Engineer: A phenylalanine ends the chain of our target, H/ACA ribonucleoprotein complex subunit 2, and the binder is a nanobody that sits around it.

The target is: MRYSNDTDCNSKIFPLAEKELQNKLIEFVQQAQQNGFVKKGANEATKALNRGKADIVIIAADTKPIEIVLHLPILCEDKNVPYVFVGSKAALGRACGVSRDVIAVAIINDKGKSAPSVETMKDEIEKLLF

The starting binder is: QVQLVETGGGLVQTGGSLRLSCKASGRISNIKRMGWFRQAPGKERDFVAKIKVSDGYPTYADSVKGRFTISRDNASNMVYLLMNNLKPEDTAVYYCAAAALEDSGKIYYLLEIYWGQGTQVTVSS

Predicted starting complex, target first:
């Protein structure tokens, strides 16, 4: 499997969660946000990755232009952090409890505490990342 | 590019064990993950196990968890699959796979999957 380097569509997007997993991811983000384990935005995700605080990164595939989030997969590979695309930045924003679109989130750890169910979600995402 | 060569397949009785080996060669510096897939006759190729190159973290399909162990030798670029307690349903061609990030010549990378030619594992009753 490979990222495509062309024209518009979802060809630069890998891995993209299927519908059932997208629903699980949205619920997971909502729970993580309620427990204080979410950083919102591409810049905040980048900072969390560089600081070693990110457990999972979730990226919106409908980000326009998509190029503003394409550094995140590479950084995640370098930091050994699971990552996945979901279809809707609007849905991601709602899961984060904000009225705006959110193009990326990092699920963080803090002082040895992790978001609920984070290890189960990592395992699901890792199965896609081959 | 990346070349993968599997060895270690064969015929084994139910309850037996087998160890598969995979050697990666060529442009191996960008490999991020290596692993195993299998394909039984008339079925699609299924994920079995993978291991991250960076830290050796393993991931398994549910059907093999607890019976199979994936490991990697960093020095030799070898990946192994130790298969214990084999069952007839494990019969398949096993393929080594490697995922590598390749420079697309643009501002982003391509994730390429490379495959070996496969090695037959047959588990008899």
């Amino acid at each position: 499997m490979r990222y495509s380097n062309d024209t518009d569509c979802n060809s630069k997007i890998f891995p993209l969660a299927e519908k059932e997993l997208q629903n699980k991811l949205i619920e997971f983000v909502q729970q993580a946000q309620q427990n204080g384990f979410v950083k919102k935005g591409a810049n905040e995700a980048t900072k969390a990755l560089n600081r070693g605080k990110a457990d999972i990164v979730i990226i919106a595939a409908d980000t326009k232009p998509i190029e503003i989030v394409l550094h995140l997969p590479i950084l995640c590979e370098d930091k050994n952090v699971p990552y996945v695309f979901v279809g809707s930045k609007a849905a991601l924003g709602r899961a984060c409890g904000v009225s705006r679109d959110v193009i990326a989130v990092a699920i963080i750890n803090d002082k040895g505490k992790s978001a609920p169910s984070v290890e189960t979600m990592k395992d699901e995402i890792e199965k896609l990342l081959f | 590019q990346v070349q993968l060569v599997e060895t270690g397949g064969g015929l084994v009785q139910t309850g037996g064990s087998l160890r598969l080996s995979c050697k990666a060669s060529g442009r191996i510096s960008n490999i991020k993950r290596m692993g195993w897939f299998r394909q039984a006759p008339g079925k699609e190729r299924d994920f079995v196990a993978k291991i991250k190159v960076s830290d050796g973290y393993p991931t398994y399909a549910d059907s093999v968890k607890g019976r199979f162990t994936i490991s990697r030798d960093n020095a030799s670029n070898m990946v192994y699959l130790l298969m214990n307690n084999l069952k007839p349903e494990d019969t398949a061609v096993y393929y080594c796979a490697a995922a590598a990030l390749e420079d697309s010549g643009k501002i982003y990378y391509l994730l390429e999957i490379y495959w070996g030619q496969g090695t037959q594992v047959t588990v008899s009753s």

Analyst: Every structure and outcome here is computed, and none comes from an assay. That residue is target Phe130, contacted by binder Arg33, Phe37, Lys50, Ala97 and Ile113. Numbering is sequential along each chain, without an antibody scheme.

Engineer: The first step is p.Lys50Ile with p.Lys52Tyr, in the binder's CDR2. Both lysines form salt bridges with target Glu126. Does this reduce the predicted hold?

Analyst: No, it is about the same, so the start remains the running best. Ile50 still meets target Glu126 and Phe130, and Tyr52 hydrogen-bonds to Glu126, perhaps offsetting the lost bridges.

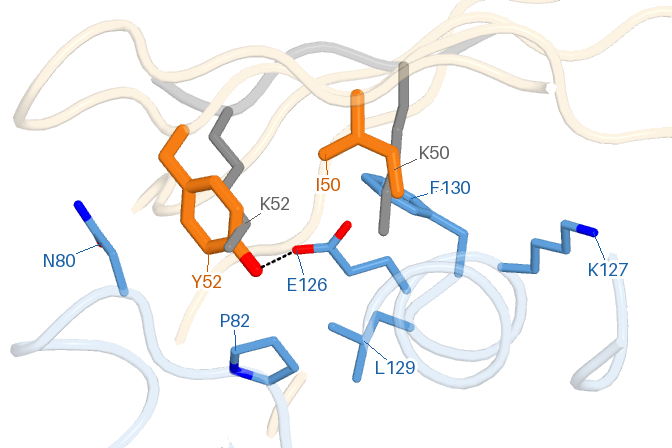
Mutations p.Lys50Ile and p.Lys52Tyr, with old side chains gray, new ones orange, and target residues including Glu126 and Phe130 blue. Each close-up shows one of several predicted models, with close polar atoms joined by dashes; a bond that most other predictions lack is treated as absent in the text.

Engineer: In CDR3, Tyr108 touches target Lys12 and Leu70, while Glu112 has no steady partner. Does p.Tyr108Phe with p.Glu112Gln hold as well?

Analyst: About as well, by prediction, and neither is kept. Phe108 lies against target Glu67 and Leu70, suggesting the hydroxyl is dispensable.

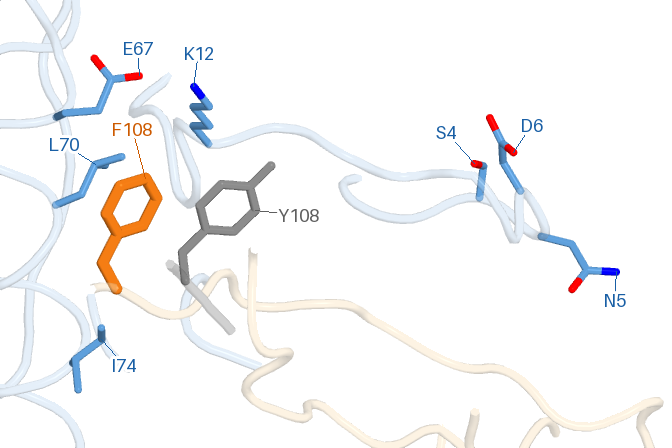
Mutation p.Tyr108Phe with target Lys12, Glu67 and Leu70.

Engineer: Is p.Pro58Ile with p.Tyr108Arg worth synthesizing for tighter binding? It replaces that same tyrosine and a CDR2 proline without steady contacts.

Analyst: Likely so: predicted binding improves, making this the running best. Ile58 stays unengaged and Arg108 only grazes target Thr7, so their contacts don't explain the gain. The pose shifts, bringing binder Ala99 against target Phe130.

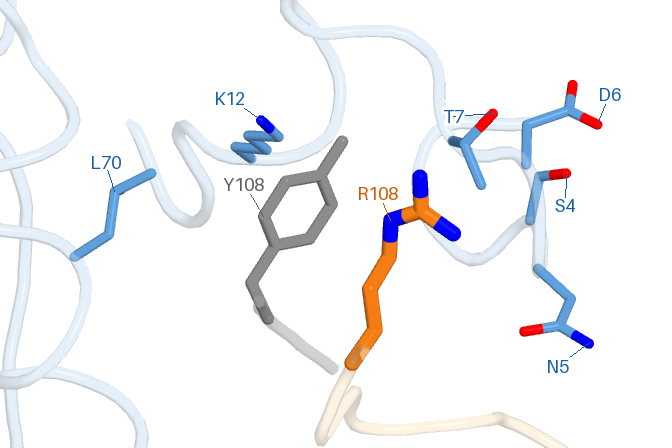
Mutation p.Tyr108Arg with target Thr7, Lys12 and Leu70.

Engineer: Summarise the consequence of p.Ala99Arg, at that CDR3 contact with Phe130.

Analyst: Enhanced predicted binding, and it is carried forward. Arg99 keeps the packing and hydrogen-bonds to the backbone of target Cys9 and Phe130, probably because its long side chain delivers donors that alanine lacks. In the shifted pose, binder Arg33 also pairs with target Glu126.

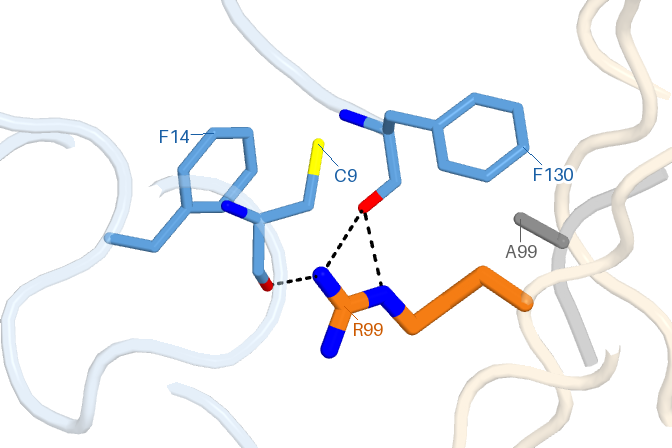
Mutation p.Ala99Arg with target Cys9, Phe14 and Phe130.

Engineer: Gly35 in CDR1 brushes target Phe130, and Ala97 in CDR3 rests against it. Does p.Gly35Thr with p.Ala97Pro reduce the hold?

Analyst: Yes, the modelled hold weakens, and both are dropped. Thr35 meets Phe130, but Pro97 loses it. Crowding or a constrained backbone could be responsible.

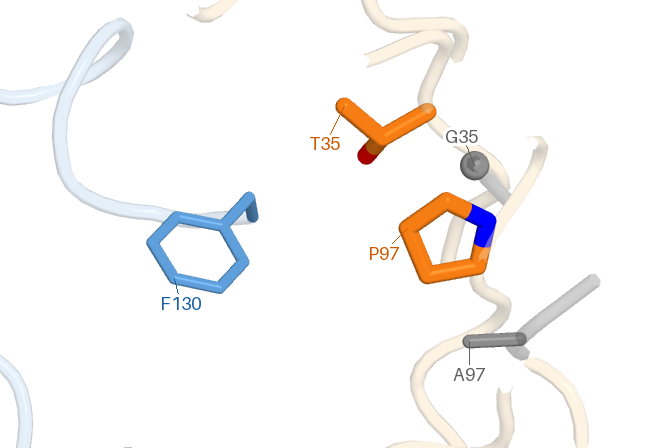
Mutations p.Gly35Thr and p.Ala97Pro with target Phe130.

Engineer: In CDR1, Arg33 bridges target Glu77 and Glu126 and lies against Leu129 and Phe130, which binder Met34 skims. Does p.Arg33Tyr with p.Met34Ala hold as well?

Analyst: No, it is predicted to hold far less well. Tyr33 retains the packing and hydrogen-bonds to Glu126, but cannot form salt bridges. Lost charge is a plausible cause, though Ala34 may contribute.

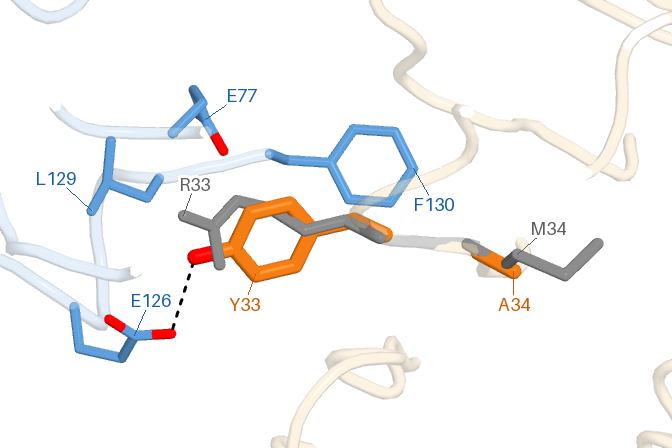
Mutations p.Arg33Tyr and p.Met34Ala with target Glu77, Glu126 and Phe130.

Engineer: Is p.Gly35Val with p.Thr59Arg worth making? Gly35 borders target Phe130, and Thr59 in CDR2 touches target Lys127.

Analyst: No, computed binding is far worse. Arg59 gains salt bridges with target Glu119, Asp123 and Glu126, but approaches the positive Lys122. Val35 has no steady contact, and binder Arg33 loses Glu126. The new bridges may come at the cost of a better arrangement.

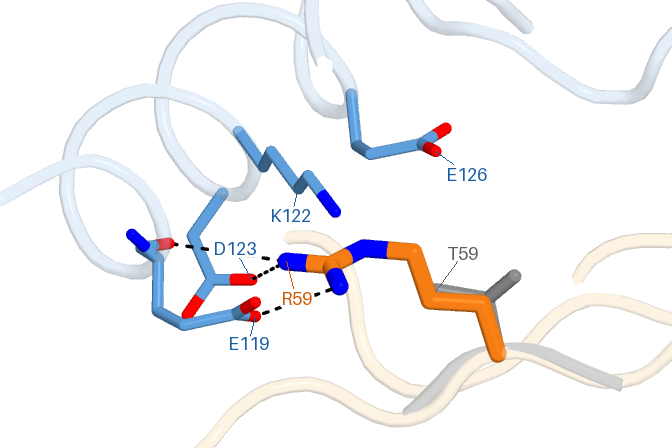
Mutation p.Thr59Arg, the old binder overlaid on the new pose, with target Glu119, Lys122, Asp123 and Glu126.

Engineer: Summarise p.Arg33Gln with p.Leu111Ser, replacing the bridging arginine and a CDR3 leucine that touches target Glu77.

Analyst: Greatly reduced predicted binding. The binder adopts a different pose, with Gln33 keeping only target Phe130 and Ser111 disengaged. Either loss could matter.

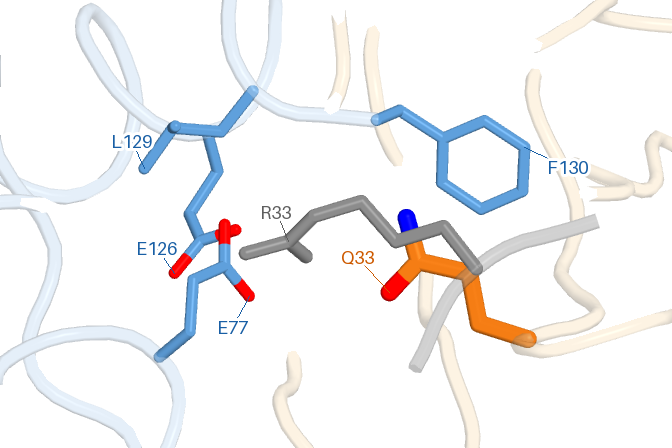
Mutation p.Arg33Gln with target Glu77, Glu126 and Phe130.

Engineer: Does p.Thr59Ser with p.Leu111Pro loosen the hold? The old residues touch target Lys127 and Glu77, respectively.

Analyst: Yes, the predicted hold drops sharply, again in a different pose. Ser59 hardly reaches target Glu126, and Pro111 has no steady partner. Proline may distort CDR3, but its effect isn't isolated.

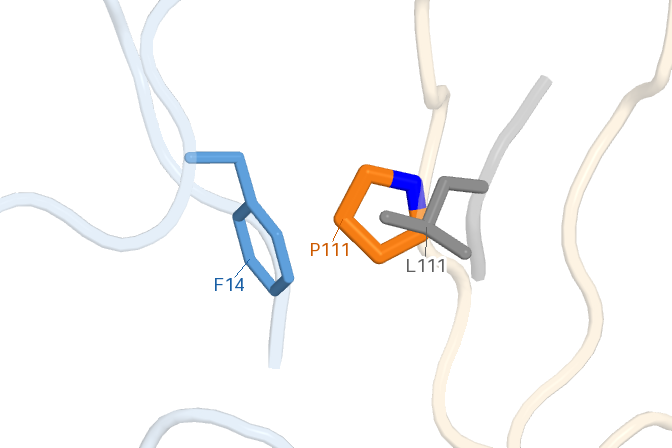
Mutation p.Leu111Pro, the old binder overlaid on the new pose, with target Phe14.

Engineer: Does p.Arg33Ser alone hold as well, replacing the link between target Glu77 and Glu126?

Analyst: No, the expected hold is far weaker. No reliable pose emerges, so new contacts can't be described. Serine presumably lacks the charge and reach for those glutamates.

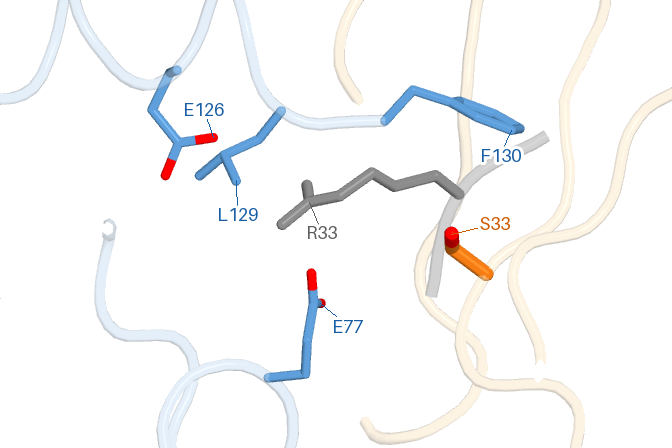
Mutation p.Arg33Ser with target Glu77, Glu126 and Phe130.

Engineer: Leu101 in CDR3 leans on target Asp78. Is p.Leu101Ser worth synthesizing?

Analyst: No, it is predicted to bind worse. Ser101 makes no lasting contact, and binder Leu111 leaves target Glu77. Leucine's bulk may help seat the loop.

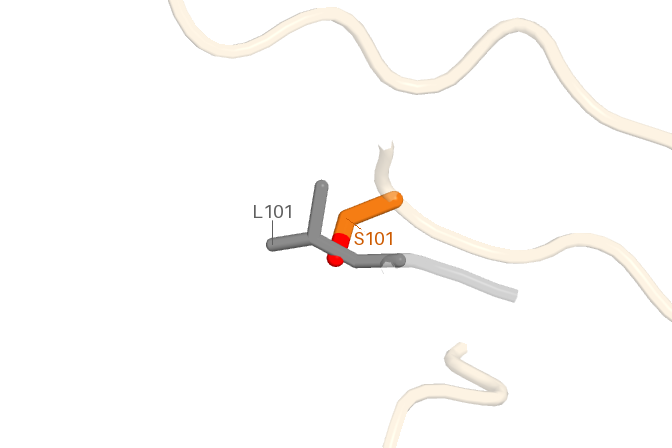
Mutation p.Leu101Ser, the old binder overlaid on the new pose, with no target residue near enough to draw.

Engineer: Tyr57 in CDR2 hydrogen-bonds to the backbone of target Asp123 and touches Glu126. Summarise p.Tyr57Ala.

Analyst: Essentially unaltered predicted binding, so the running best stands. Ala57 loses both contacts, which may be dispensable or offset by a new salt bridge from binder Lys32 to target Asp78.

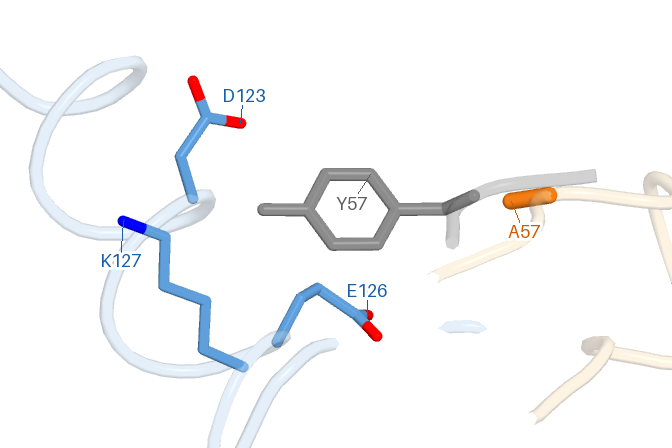
Mutation p.Tyr57Ala with target Asp123, Glu126 and Lys127.

Engineer: Arg99 bonds to the backbone of target Cys9 and Phe130. Does p.Arg99Val reduce the hold?

Analyst: Yes, the modelled hold is much weaker. Val99 meets target Phe14, but its side chain cannot donate hydrogen bonds, the likely problem. Binder Phe37 and Phe47 also lose target Tyr3.

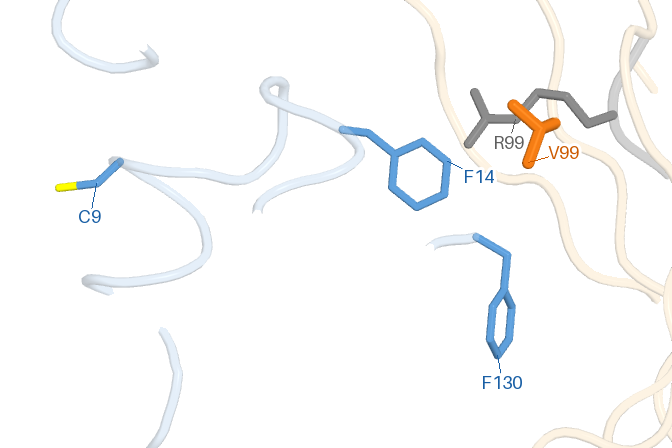
Mutation p.Arg99Val with target Cys9, Phe14 and Phe130.

Engineer: Does p.Arg33Lys, at the position bridging target Glu77 and Glu126, hold as well as before?

Analyst: No, less well by prediction, though the loss is milder than with serine. Lys33 keeps target Glu77 and Phe130 but loses Glu126 and Leu129. Charge seems to do part of the job, and arginine's broad guanidinium group the rest.

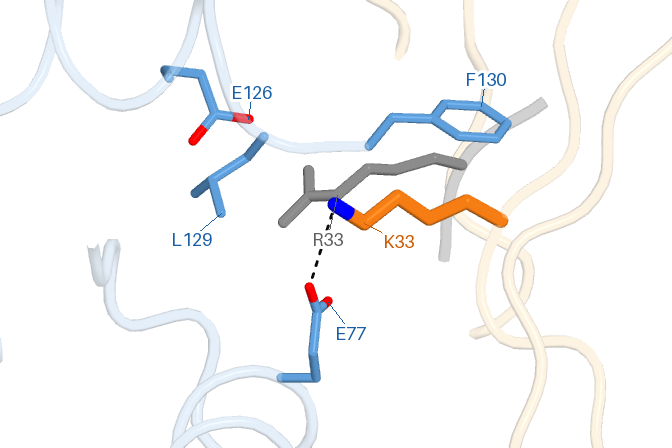
Mutation p.Arg33Lys with target Glu77, Glu126, Leu129 and Phe130.

Engineer: Is p.Arg33Asp with p.Thr59Asn worth making? It changes that same bridge and the threonine against target Lys127.

Analyst: No, predicted binding is far worse. Asn59 keeps Lys127 and hydrogen-bonds to target Asp123, while Asp33 retains only target Phe130. An acid probably suits the neighbouring glutamates poorly.

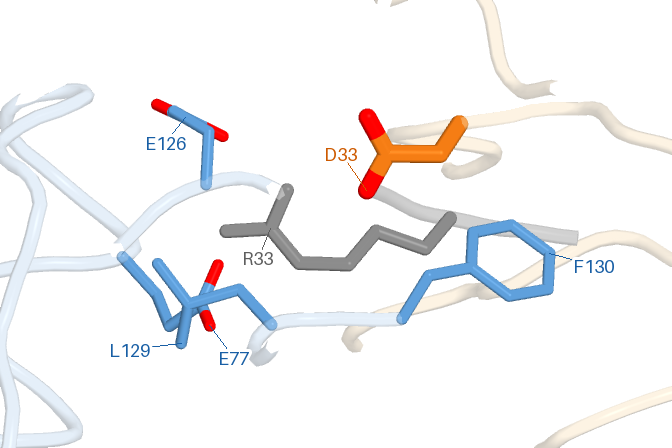
Mutation p.Arg33Asp with target Glu77, Glu126 and Phe130.

Engineer: Summarise p.Gly35Tyr with p.Arg99Lys. The glycine grazes target Phe130, and the arginine bonds to the target backbone there and at Cys9.

Analyst: Greatly reduced computed binding. Tyr35 contacts Phe130, while Lys99 turns to target Glu77 and Tyr83. Lost backbone bonds, added bulk at position 35, or both may be responsible.

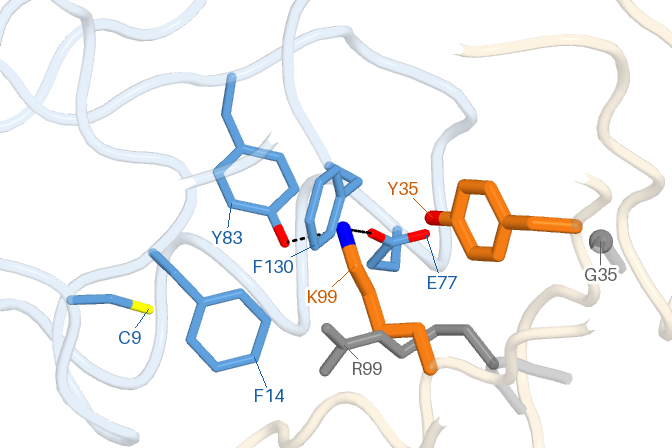
Mutations p.Arg99Lys and p.Gly35Tyr with target Cys9, Glu77, Tyr83 and Phe130.

Engineer: Lys32 in CDR1 just reaches target Glu77, and Leu110 in CDR3 has no steady partner. Does p.Lys32Tyr with p.Leu110Phe reduce the hold?

Analyst: No, the predicted hold becomes firmer, and this is the new running best. Tyr32 lies against target Glu77 and Asp78, hydrogen-bonding to the latter, while Phe110 meets target Lys12 and Leu70. Both rings plausibly cover underused surface, though neither can be credited alone.

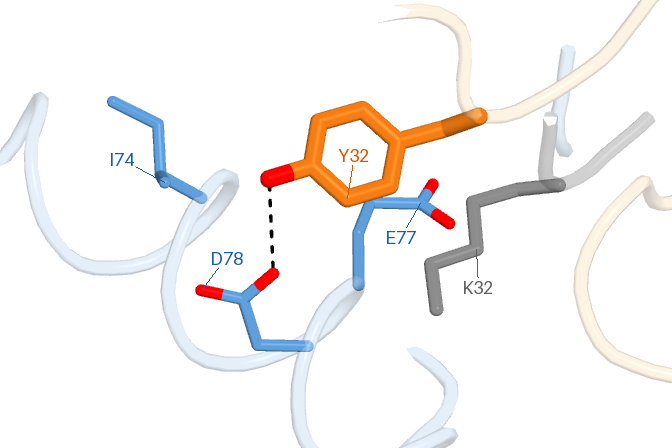
Mutation p.Lys32Tyr with target Ile74, Glu77 and Asp78.

Engineer: Met34 only skims target Phe130. Does p.Met34Phe hold as well?

Analyst: Yes, about as well in the prediction, and it isn't kept. Phe34 also scarcely reaches Phe130, so the ring seems to add little.

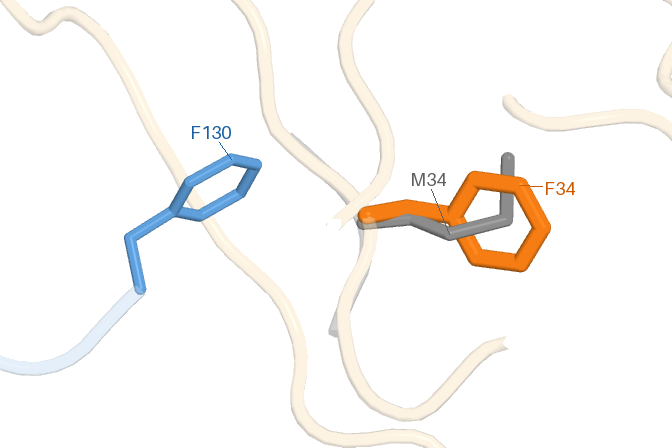
Mutation p.Met34Phe with target Phe130.

Engineer: Which design is best overall?

Analyst: The one carrying p.Lys32Tyr, p.Pro58Ile, p.Ala99Arg, p.Tyr108Arg and p.Leu110Phe. It is predicted to bind far better than the start, with a confidently modelled interface.

Its sequence is: QVQLVETGGGLVQTGGSLRLSCKASGRISNIYRMGWFRQAPGKERDFVAKIKVSDGYITYADSVKGRFTISRDNASNMVYLLMNNLKPEDTAVYYCAARALEDSGKIRYFLEIYWGQGTQVTVSS

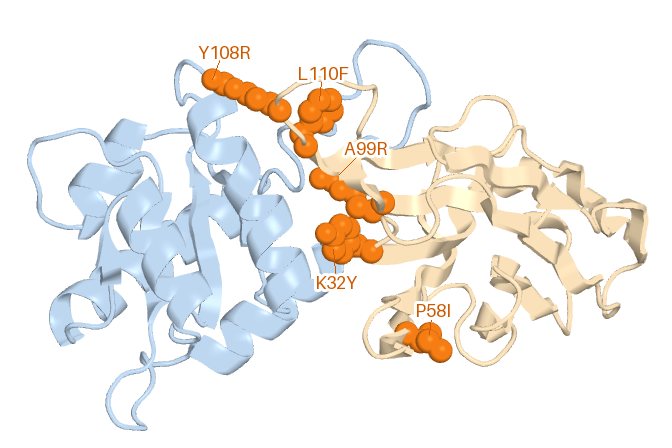
The final complex, with the target pale blue, the binder pale orange, and side chains differing from the start as orange spheres.

Engineer: What does this target want from a binder?

Analyst: The predictions favor arginines around target Phe130: binder Arg33 to bridge target Glu77 and Glu126, and binder Arg99 to hydrogen-bond to the target backbone. Binder Phe37, Lys50, Ala97 and Ile113 complete that enclosure. Further out, they favor leucine at binder position 101, probably also at 111, and the aromatic pair at 32 and 110.

They disfavor replacing either arginine, and even lysine falls short at 33. Larger residues at 35 and prolines at 97 or 111 also look risky, although those appear only in paired mutations.